# Nanobody variants against a Streptomyces ABM domain-containing protein

Target sequence: MAEKFVQIIAFETDRIDEMRTLATDIDRRFGGMQHGPTYQAVLKDKSKDDRYYEVLEFASLEAAGRSRHDPGARAFAERMAALCTSPPSFIECDLLESSRPS

Starting nanobody (both chains numbered sequentially): QVQLVESGGGLVQAGGSLRLSCAASGRTDSIAVMGWYRQAPGKQRELVAAIYEDGTTKYGDFVKGRFTISRGNAKNTVYLQMNSLSVEDTAVYYCAALRADGFYINSRNPNFYSYWGQGTQVTVSS

Predicted complex (target, then binder):
């Protein structure tokens, strides 16, 4: 089975707008590496004011591994953690099934 | 929402120059990057140039110093000055705008751009 790899990052912040600015700064300074995620979503937990989830999909575990060594991804992770009110948690998954009805 | 309108395309002799313009209107305060992409028949869209709010610029590798992206006085207009054109530059050129809708953006990947113009044809004859 060809497994796409999914990482879910759960985090808490009262500075969500600064994280969007951070993403732009990282792209500007480091550029886009071609082995980055193939899909992303940022979710707000409707039951908690400062709780968010970021869903990242990669073509494979190997692609996610190469992305971790990207200087821009490392810089983002360090600066993102500094904007959180607690350490983020990471959940790593194989993507078993997905579909998008048109 | 954001509307993008390109102008300035046309027919030009090899070695010549063209200047493309793109005017953005609507809710432009959320745009992090504006850029130019091109697509030749049967090929994928490829980055020509991108410009950030702070004026930082990036270019596709094929540009090799021949093209310059700049921002107009009103900041809602971007230009692409194209010099030393060759037949390989023949393509439809699209203006594009990127909102930072997530925590990962890639200004070199067209899938991250939320708004696109209708395109303007550039044809370079030998």
């Amino acid at each position: 089975m060809a497994e796409k790899f999914v990482q879910i990052i759960a985090f808490e912040t009262d500075r969500i707008d600064e994280m969007r600015t951070l993403a732009t700064d990282i792209d500007r300074r480091f550029g886009g590496m071609q082995h980055g995620p193939t899909y992303q979503a940022v979710l707000k937990d409707k039951s908690k004011d400062d709780r968010y989830y970021e869903v990242l999909e990669f073509a494979s575990l190997e692609a996610a591994g190469r992305s971790r060594h990207d200087p821009g991804a490392r810089a983002f992770a360090e600066r993102m953690a500094a904007l959180c009110t607690s350490p983020p948690s990471f959940i790593e998954c194989d993507l078993l099934e997905s579909s998008r009805p048109s | 929402q954001v509307q993008l309108v390109e102008s300035g395309g046309g027919l030009v002799q090899a070695g010549g120059s063209l200047r493309l313009s793109c005017a953005a209107s609507g809710r432009t305060d959320s745009i992090a990057v504006m850029g130019w992409y091109r697509q030749a028949p049967g090929k994928q869209r490829e980055l020509v140039a991108a410009i950030y709010e702070d004026g930082t610029t990036k270019y596709g590798d094929f540009v090799k110093g021949r093209f310059t992206i700049s921002r107009g006085n009103a900041k809602n207009t971007v230009y692409l000055q194209m010099n030393s054109l060759s037949v390989e530059d023949t393509a439809v050129y699209y203006c594009a705008a990127l909102r930072a809708d997530g925590f990962y953006i890639n200004s070199r990947n067209p899938n991250f751009y939320s708004y696109w113009g209708q395109g303007t044809q550039v044809t370079v004859s030998s």

Every structure and binding outcome here was computed, and none was measured.

## CDR3 beside the target's Met33 loop

Variant 1 carried p.Tyr104Leu. The binder's Tyr104 had lain against target Gly36 and Pro37, hydrogen-bonding to the Met33 backbone and, through its own backbone, to Gln40. The prediction marked it as probably a far worse binder. No reliable pose emerged; branched, nonpolar leucine may have been a poor match for this loop.

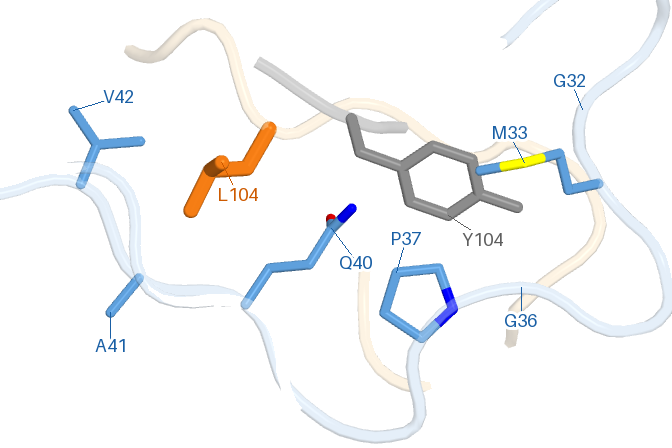
The p.Tyr104Leu site, with the old side chain gray, the new one orange, and target residues including Met33, Pro37 and Gln40 blue. In every panel, a dashed line is a polar contact in that particular model; the text goes by what most predictions agree on, which may be fewer bonds.

## The CDRs around target Asp27 and Arg28

Variant 2 introduced p.Thr56Tyr in CDR2, where threonine had rested on target Arg28. With this replacement, predicted binding stayed about flat, and it was not kept. Tyrosine also rested on Arg28, apparently adding little. Binder Tyr104 gained target Leu56 but lost its bond to Met33, and binder Phe103 left target Ile16.

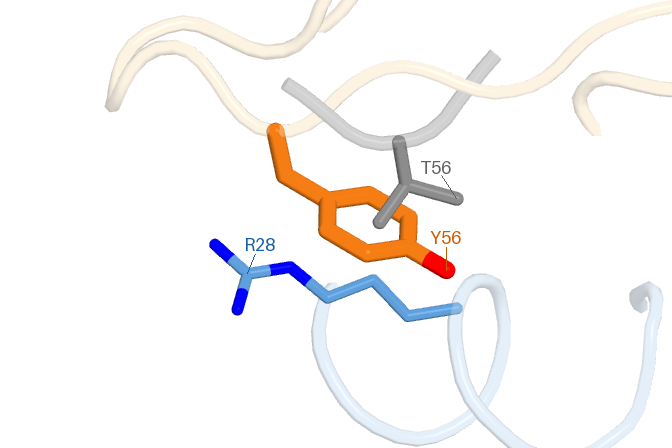
The p.Thr56Tyr site beside target Arg28.

Variant 3 made p.Val33Ile in CDR1, where valine had no steady target contact. The binder bearing it outperformed the starting design in prediction and became the best design so far. Isoleucine only grazed target Asp27, and the shifts elsewhere matched those of the neutral variant 2, so the contacts did not explain the gain.

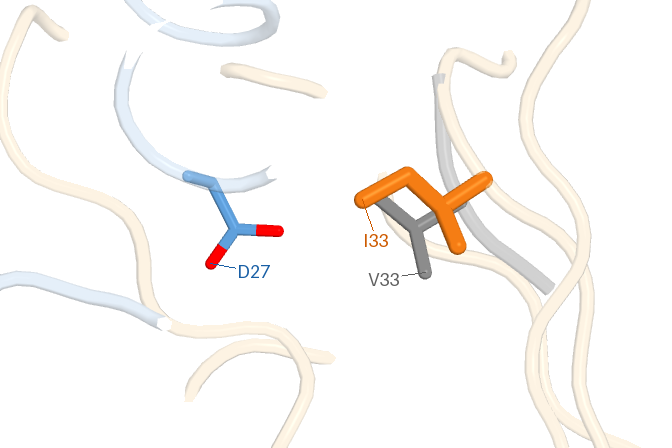
The p.Val33Ile site near target Asp27.

Variant 4 tested p.Asn106Arg in CDR3, where asparagine had packed against target Gly32. It was judged probably a far worse binder than the best design so far. It could not be placed with confidence, perhaps because a long, charged side chain fitted poorly so close to the target backbone.

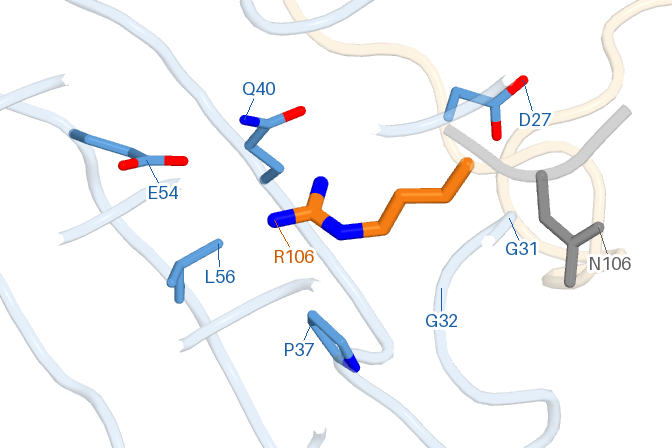
The p.Asn106Arg site with target Asp27, Gly32, Gln40 and Glu54.

Variant 5 combined p.Ala32Val, p.Thr56Tyr and p.Asp101Phe. Binder Ala32 had brushed target Thr24, Thr56 had touched target Arg28, and Asp101 had no stable partner. With all three applied, predicted binding fell sharply. Val32 pressed on Thr24, Tyr56 stayed on Arg28, Phe101 grazed target Val42, and binder Ala100 reached target Arg20. These added contacts did not explain the loss, and no single replacement could be blamed.

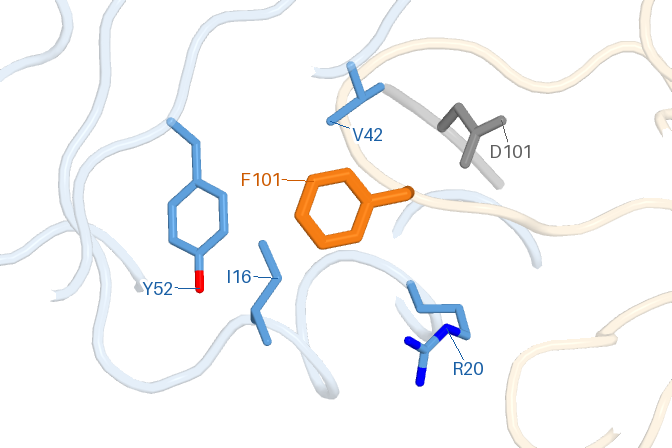
The p.Asp101Phe site with target Ile16, Arg20 and Val42, the earlier binder superposed on the new pose.

Variant 6 applied p.Thr56Tyr alone, again replacing the threonine on target Arg28, now with binder Ile33 present. The resulting binder was predicted to underperform the best design so far. Tyrosine still touched Arg28, leaving the cause unclear. A replacement that had been neutral in one background was unfavorable in another.

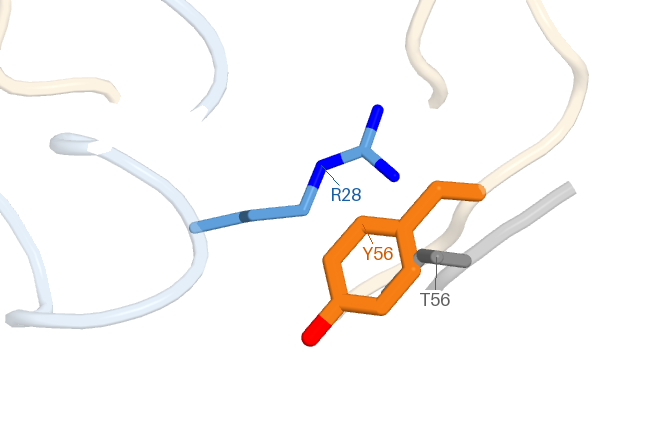
The p.Thr56Tyr site with target Arg28.

Variant 7 joined p.Ile33Val, p.Glu53Asp and p.Asp101Pro. Binder Ile33 had grazed target Asp27, while Glu53 and Asp101 had no lasting contacts. The prediction was a far worse binder, with no dependable pose. Undoing the earlier gain or constraining CDR3 with proline could have contributed, but the effects were not separable.

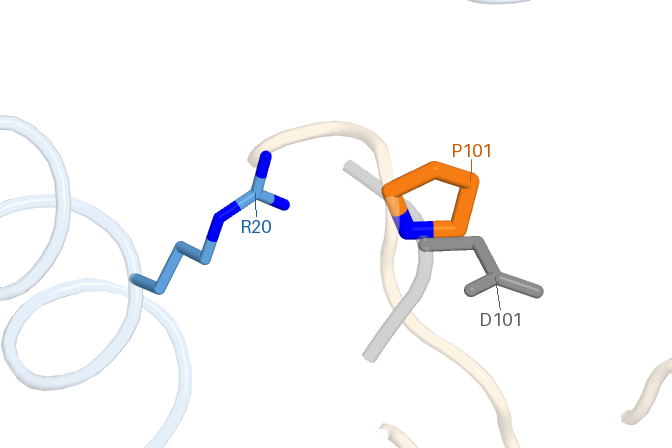
The p.Asp101Pro site near target Arg20.

## Along the target helix from Ile16 to Arg28

Variant 8 carried p.Ile105Lys in CDR3, where isoleucine had covered target Ala23, Thr24 and Asp27. With lysine there, predicted binding went down. Lys105 kept Ala23 and Thr24 and hydrogen-bonded to Thr24 and the target Arg20 backbone. Among other shifts, binder Phe103 regained target Ile16 but lost Phe11, Glu54 and a backbone bond to Gln40. The new polar contacts apparently did not repay the disturbed packing.

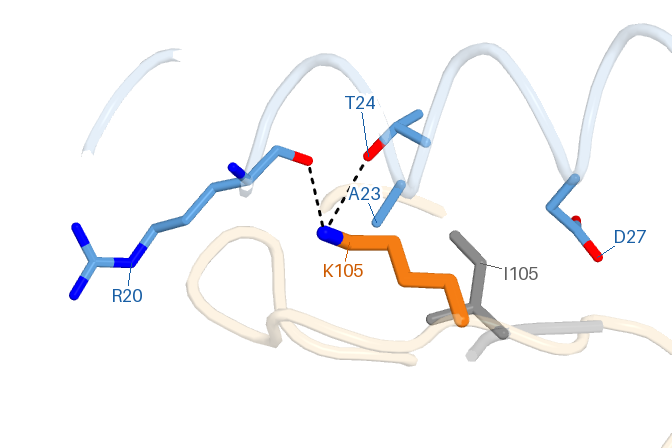
The p.Ile105Lys site with target Arg20, Ala23, Thr24 and Asp27.

Variant 9 made p.Tyr52Trp in CDR2. The tyrosine had hydrogen-bonded to target Asp27 and leaned on Asp27 and Arg28. In prediction, this binder fell far short of the best design so far and had no convincing pose. Tryptophan is bulkier and lacks the hydroxyl, so it probably could not reproduce that fit.

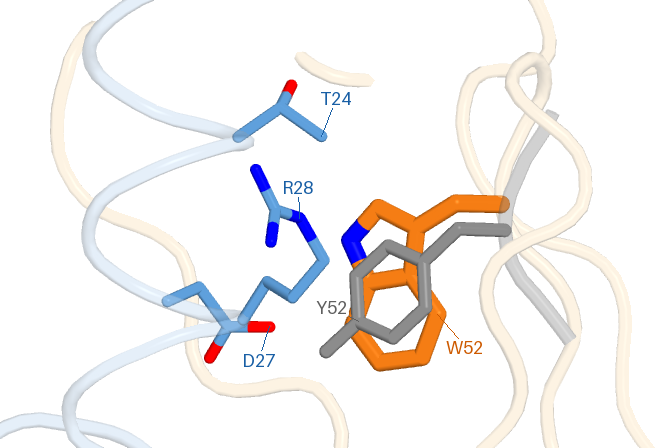
The p.Tyr52Trp site with target Thr24, Asp27 and Arg28.

Variant 10 tested p.Asp101Phe alone, replacing a CDR3 aspartate with no steady partner. It was rated probably a better binder and was carried forward alongside Ile33. The ring settled against target Ile16, Arg20 and Val42, whose aliphatic carbons likely suited it better than a carboxylate.

The backbones of binder Ser30 and Arg99 also bonded to target Arg20, and binder Ile33 met target Thr24. Binder Phe103 gave up Val42, and binder Lys58 lost its bond to the target Asp27 backbone. The result suggested that variant 5 had suffered from its other replacements or from the combination.

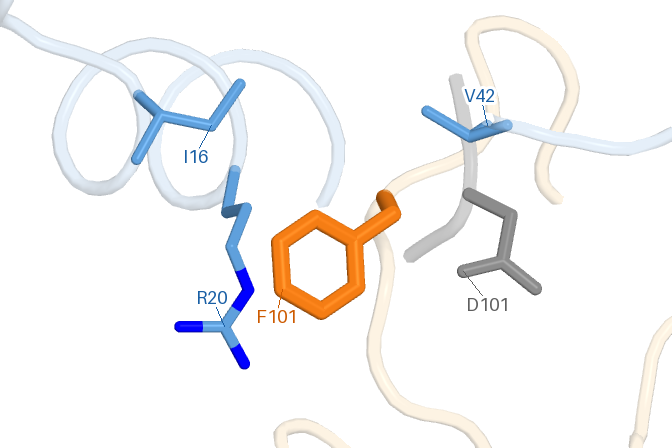
The p.Asp101Phe site with target Ile16, Arg20 and Val42, the earlier binder overlaid on the new pose.

Variant 11 grouped p.Tyr52Thr, p.Ala100Phe and p.Asn106Asp. Binder Tyr52 had touched target Thr24 and Arg28 and bonded to Asp27; Ala100 had skimmed target Arg20, Ala23 and Thr24; Asn106 had touched target Gly32 and bonded to the Met33 backbone. With these replacements, predicted binding dropped steeply, and no reliable pose remained. A lost ring, crowding at the helix and added negative charge were all plausible causes.

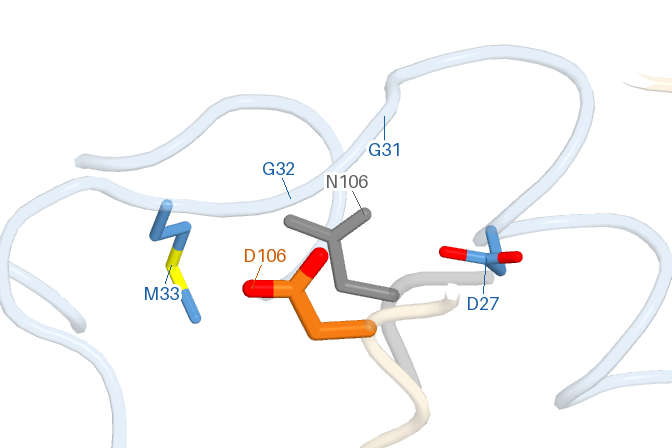
The p.Asn106Asp site with target Asp27, Gly32 and Met33.

## CDR1 and CDR3 around target Arg20 and Met33

Variant 12 combined p.Ile31Glu, p.Phe101Tyr and p.Tyr104Asn. Binder Ile31 had grazed target Arg20, and Phe101 had covered target Ile16, Arg20 and Val42. Tyr104 had spread across target Met33, Gly36, Pro37, Leu56, Phe58, Ser67 and Ala73, with a backbone bond to Gln40. This binder was predicted to outperform the best design so far, and all three replacements were kept.

Glu31 still only grazed Arg20, Tyr101 kept the ring's partners, Asn104 touched just Met33 and Ala73, and binder Phe112 reached target Gln40. Charge attraction to Arg20 or an easier fit for compact, polar asparagine may have helped, though neither was isolated. Tyr104's broad footprint was evidently dispensable in this combination.

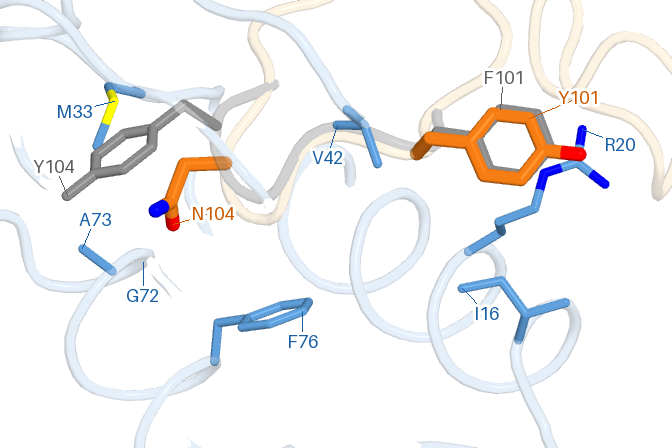
The p.Tyr104Asn and p.Phe101Tyr sites with target Ile16, Arg20, Met33, Val42 and Ala73.

Variant 13 made p.Ile33Val, p.Tyr101Leu and p.Asn104Tyr. Binder Ile33 had rested on target Thr24, Tyr101 on target Ile16, Arg20 and Val42, and Asn104 on target Met33 and Ala73. The computed verdict was probably a far worse binder. Val33 and Leu101 held no steady contacts, and binder Ser30 and Arg99 lost their bonds to Arg20. Tyr104 recovered much of its footprint, but gains there and elsewhere seemingly could not offset the loosened hold around Arg20 and Thr24.

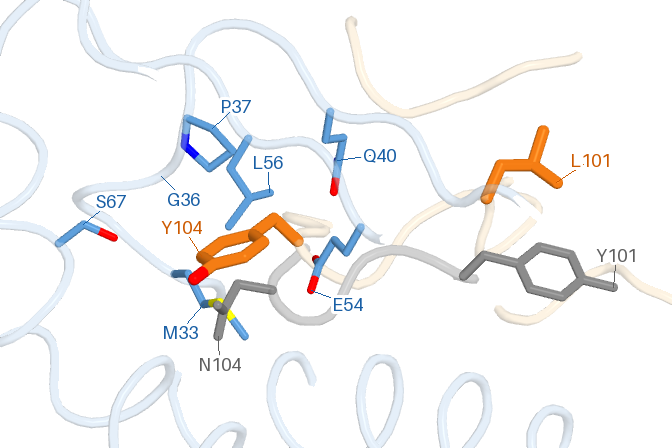
The p.Asn104Tyr and p.Tyr101Leu sites with target Met33, Pro37, Gln40 and Leu56.

Variant 14 introduced p.Ala32Asp in CDR1, where alanine had lightly touched target Arg20 and Thr24. With aspartate there, predicted binding went far down. It made no steady contact, even with the arginine. The same Ser30 and Arg99 bonds disappeared, as did the backbone bond between binder Ile105 and target Met33. Despite some new packing elsewhere, the larger, charged residue probably disturbed how the loops sat.

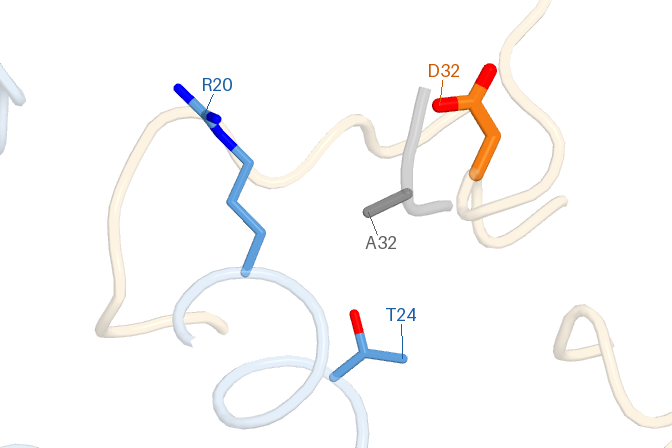
The p.Ala32Asp site with target Arg20 and Thr24.

## Polar contacts at target Asp27 and the adjoining loop

Variant 15 joined p.Tyr52Met, p.Thr56Ala and p.Ser107Ile. Binder Tyr52 and Ser107 had both hydrogen-bonded to target Asp27, with Tyr52 lying on target Thr24 and Arg28, and Thr56 on Arg28. The binder bearing them greatly underperformed the best design so far in prediction and could not be confidently placed. Removing hydroxyl donors around Asp27 was a likely cause, although each replacement's share was unknown.

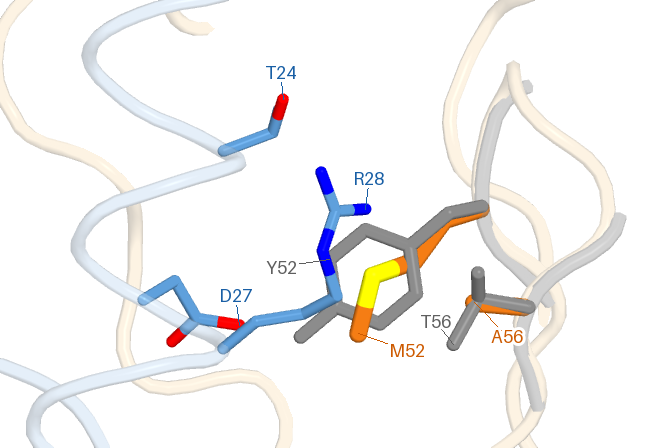
The p.Tyr52Met and p.Thr56Ala sites with target Thr24, Asp27 and Arg28, the variant superposed on the earlier design's pose.

Variant 16 tested p.Asn106Asp alone. The asparagine had touched target Gly32 and bonded to the Met33 backbone. The prediction marked it as probably a worse binder. Aspartate kept those contacts but sat close to target Asp27, and binder Ile105 lost its backbone bond to Met33. Since the shape hardly changed, repulsion between carboxylates was the likely reason.

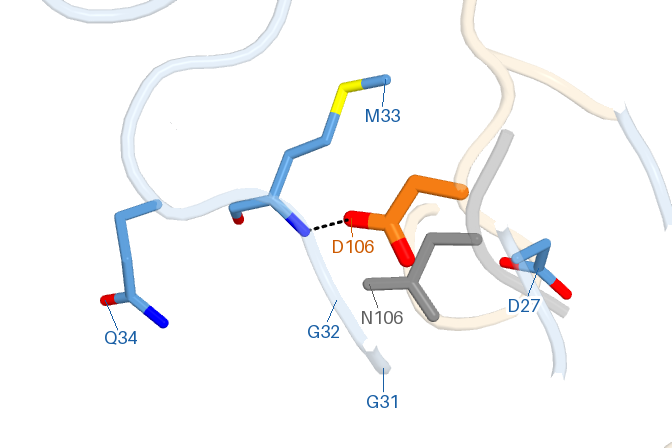
The p.Asn106Asp site with target Asp27, Gly32, Met33 and Gln34.

## The whole interface

Variant 12 was the best design overall, predicted to bind far better than the start and with a confidently modelled interface. It carried p.Ile31Glu, p.Val33Ile, p.Asp101Tyr and p.Tyr104Asn.

Final nanobody: QVQLVESGGGLVQAGGSLRLSCAASGRTDSEAIMGWYRQAPGKQRELVAAIYEDGTTKYGDFVKGRFTISRGNAKNTVYLQMNSLSVEDTAVYYCAALRAYGFNINSRNPNFYSYWGQGTQVTVSS

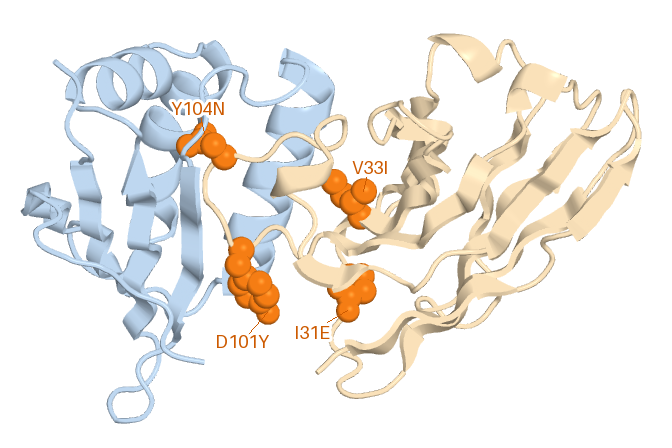
The final complex, with the target pale blue, the binder pale orange, and side chains that differ from the start as orange spheres.

The predictions favored a binder that gripped the target helix through both packing and polar contacts. Packing called for an aromatic ring at binder position 101, against target Ile16, Arg20 and Val42, and for isoleucines at 33 and 105, against target Thr24. Binder Phe103, never replaced, lay among target Ile9, Phe11, Met19, Phe76 and Met80.

On the polar side, the favored design met target Asp27 with the hydroxyls of binder Tyr52 and Ser107 and a salt bridge from Lys58. Binder Asp54 paired with target Arg28, and the Ser30 and Arg99 backbones held target Arg20. Neutral asparagine at binder position 106 suited the Met33 loop, as did asparagine at 104 in the combination tested.

The predictions argued against either charge at binder position 106, aspartate at 32, lysine at 105, leucine at 104 and tryptophan at 52, while tyrosine at 56 was neutral at best. Extra contacts alone did not reliably improve predicted binding, particularly when existing backbone hydrogen bonds were lost.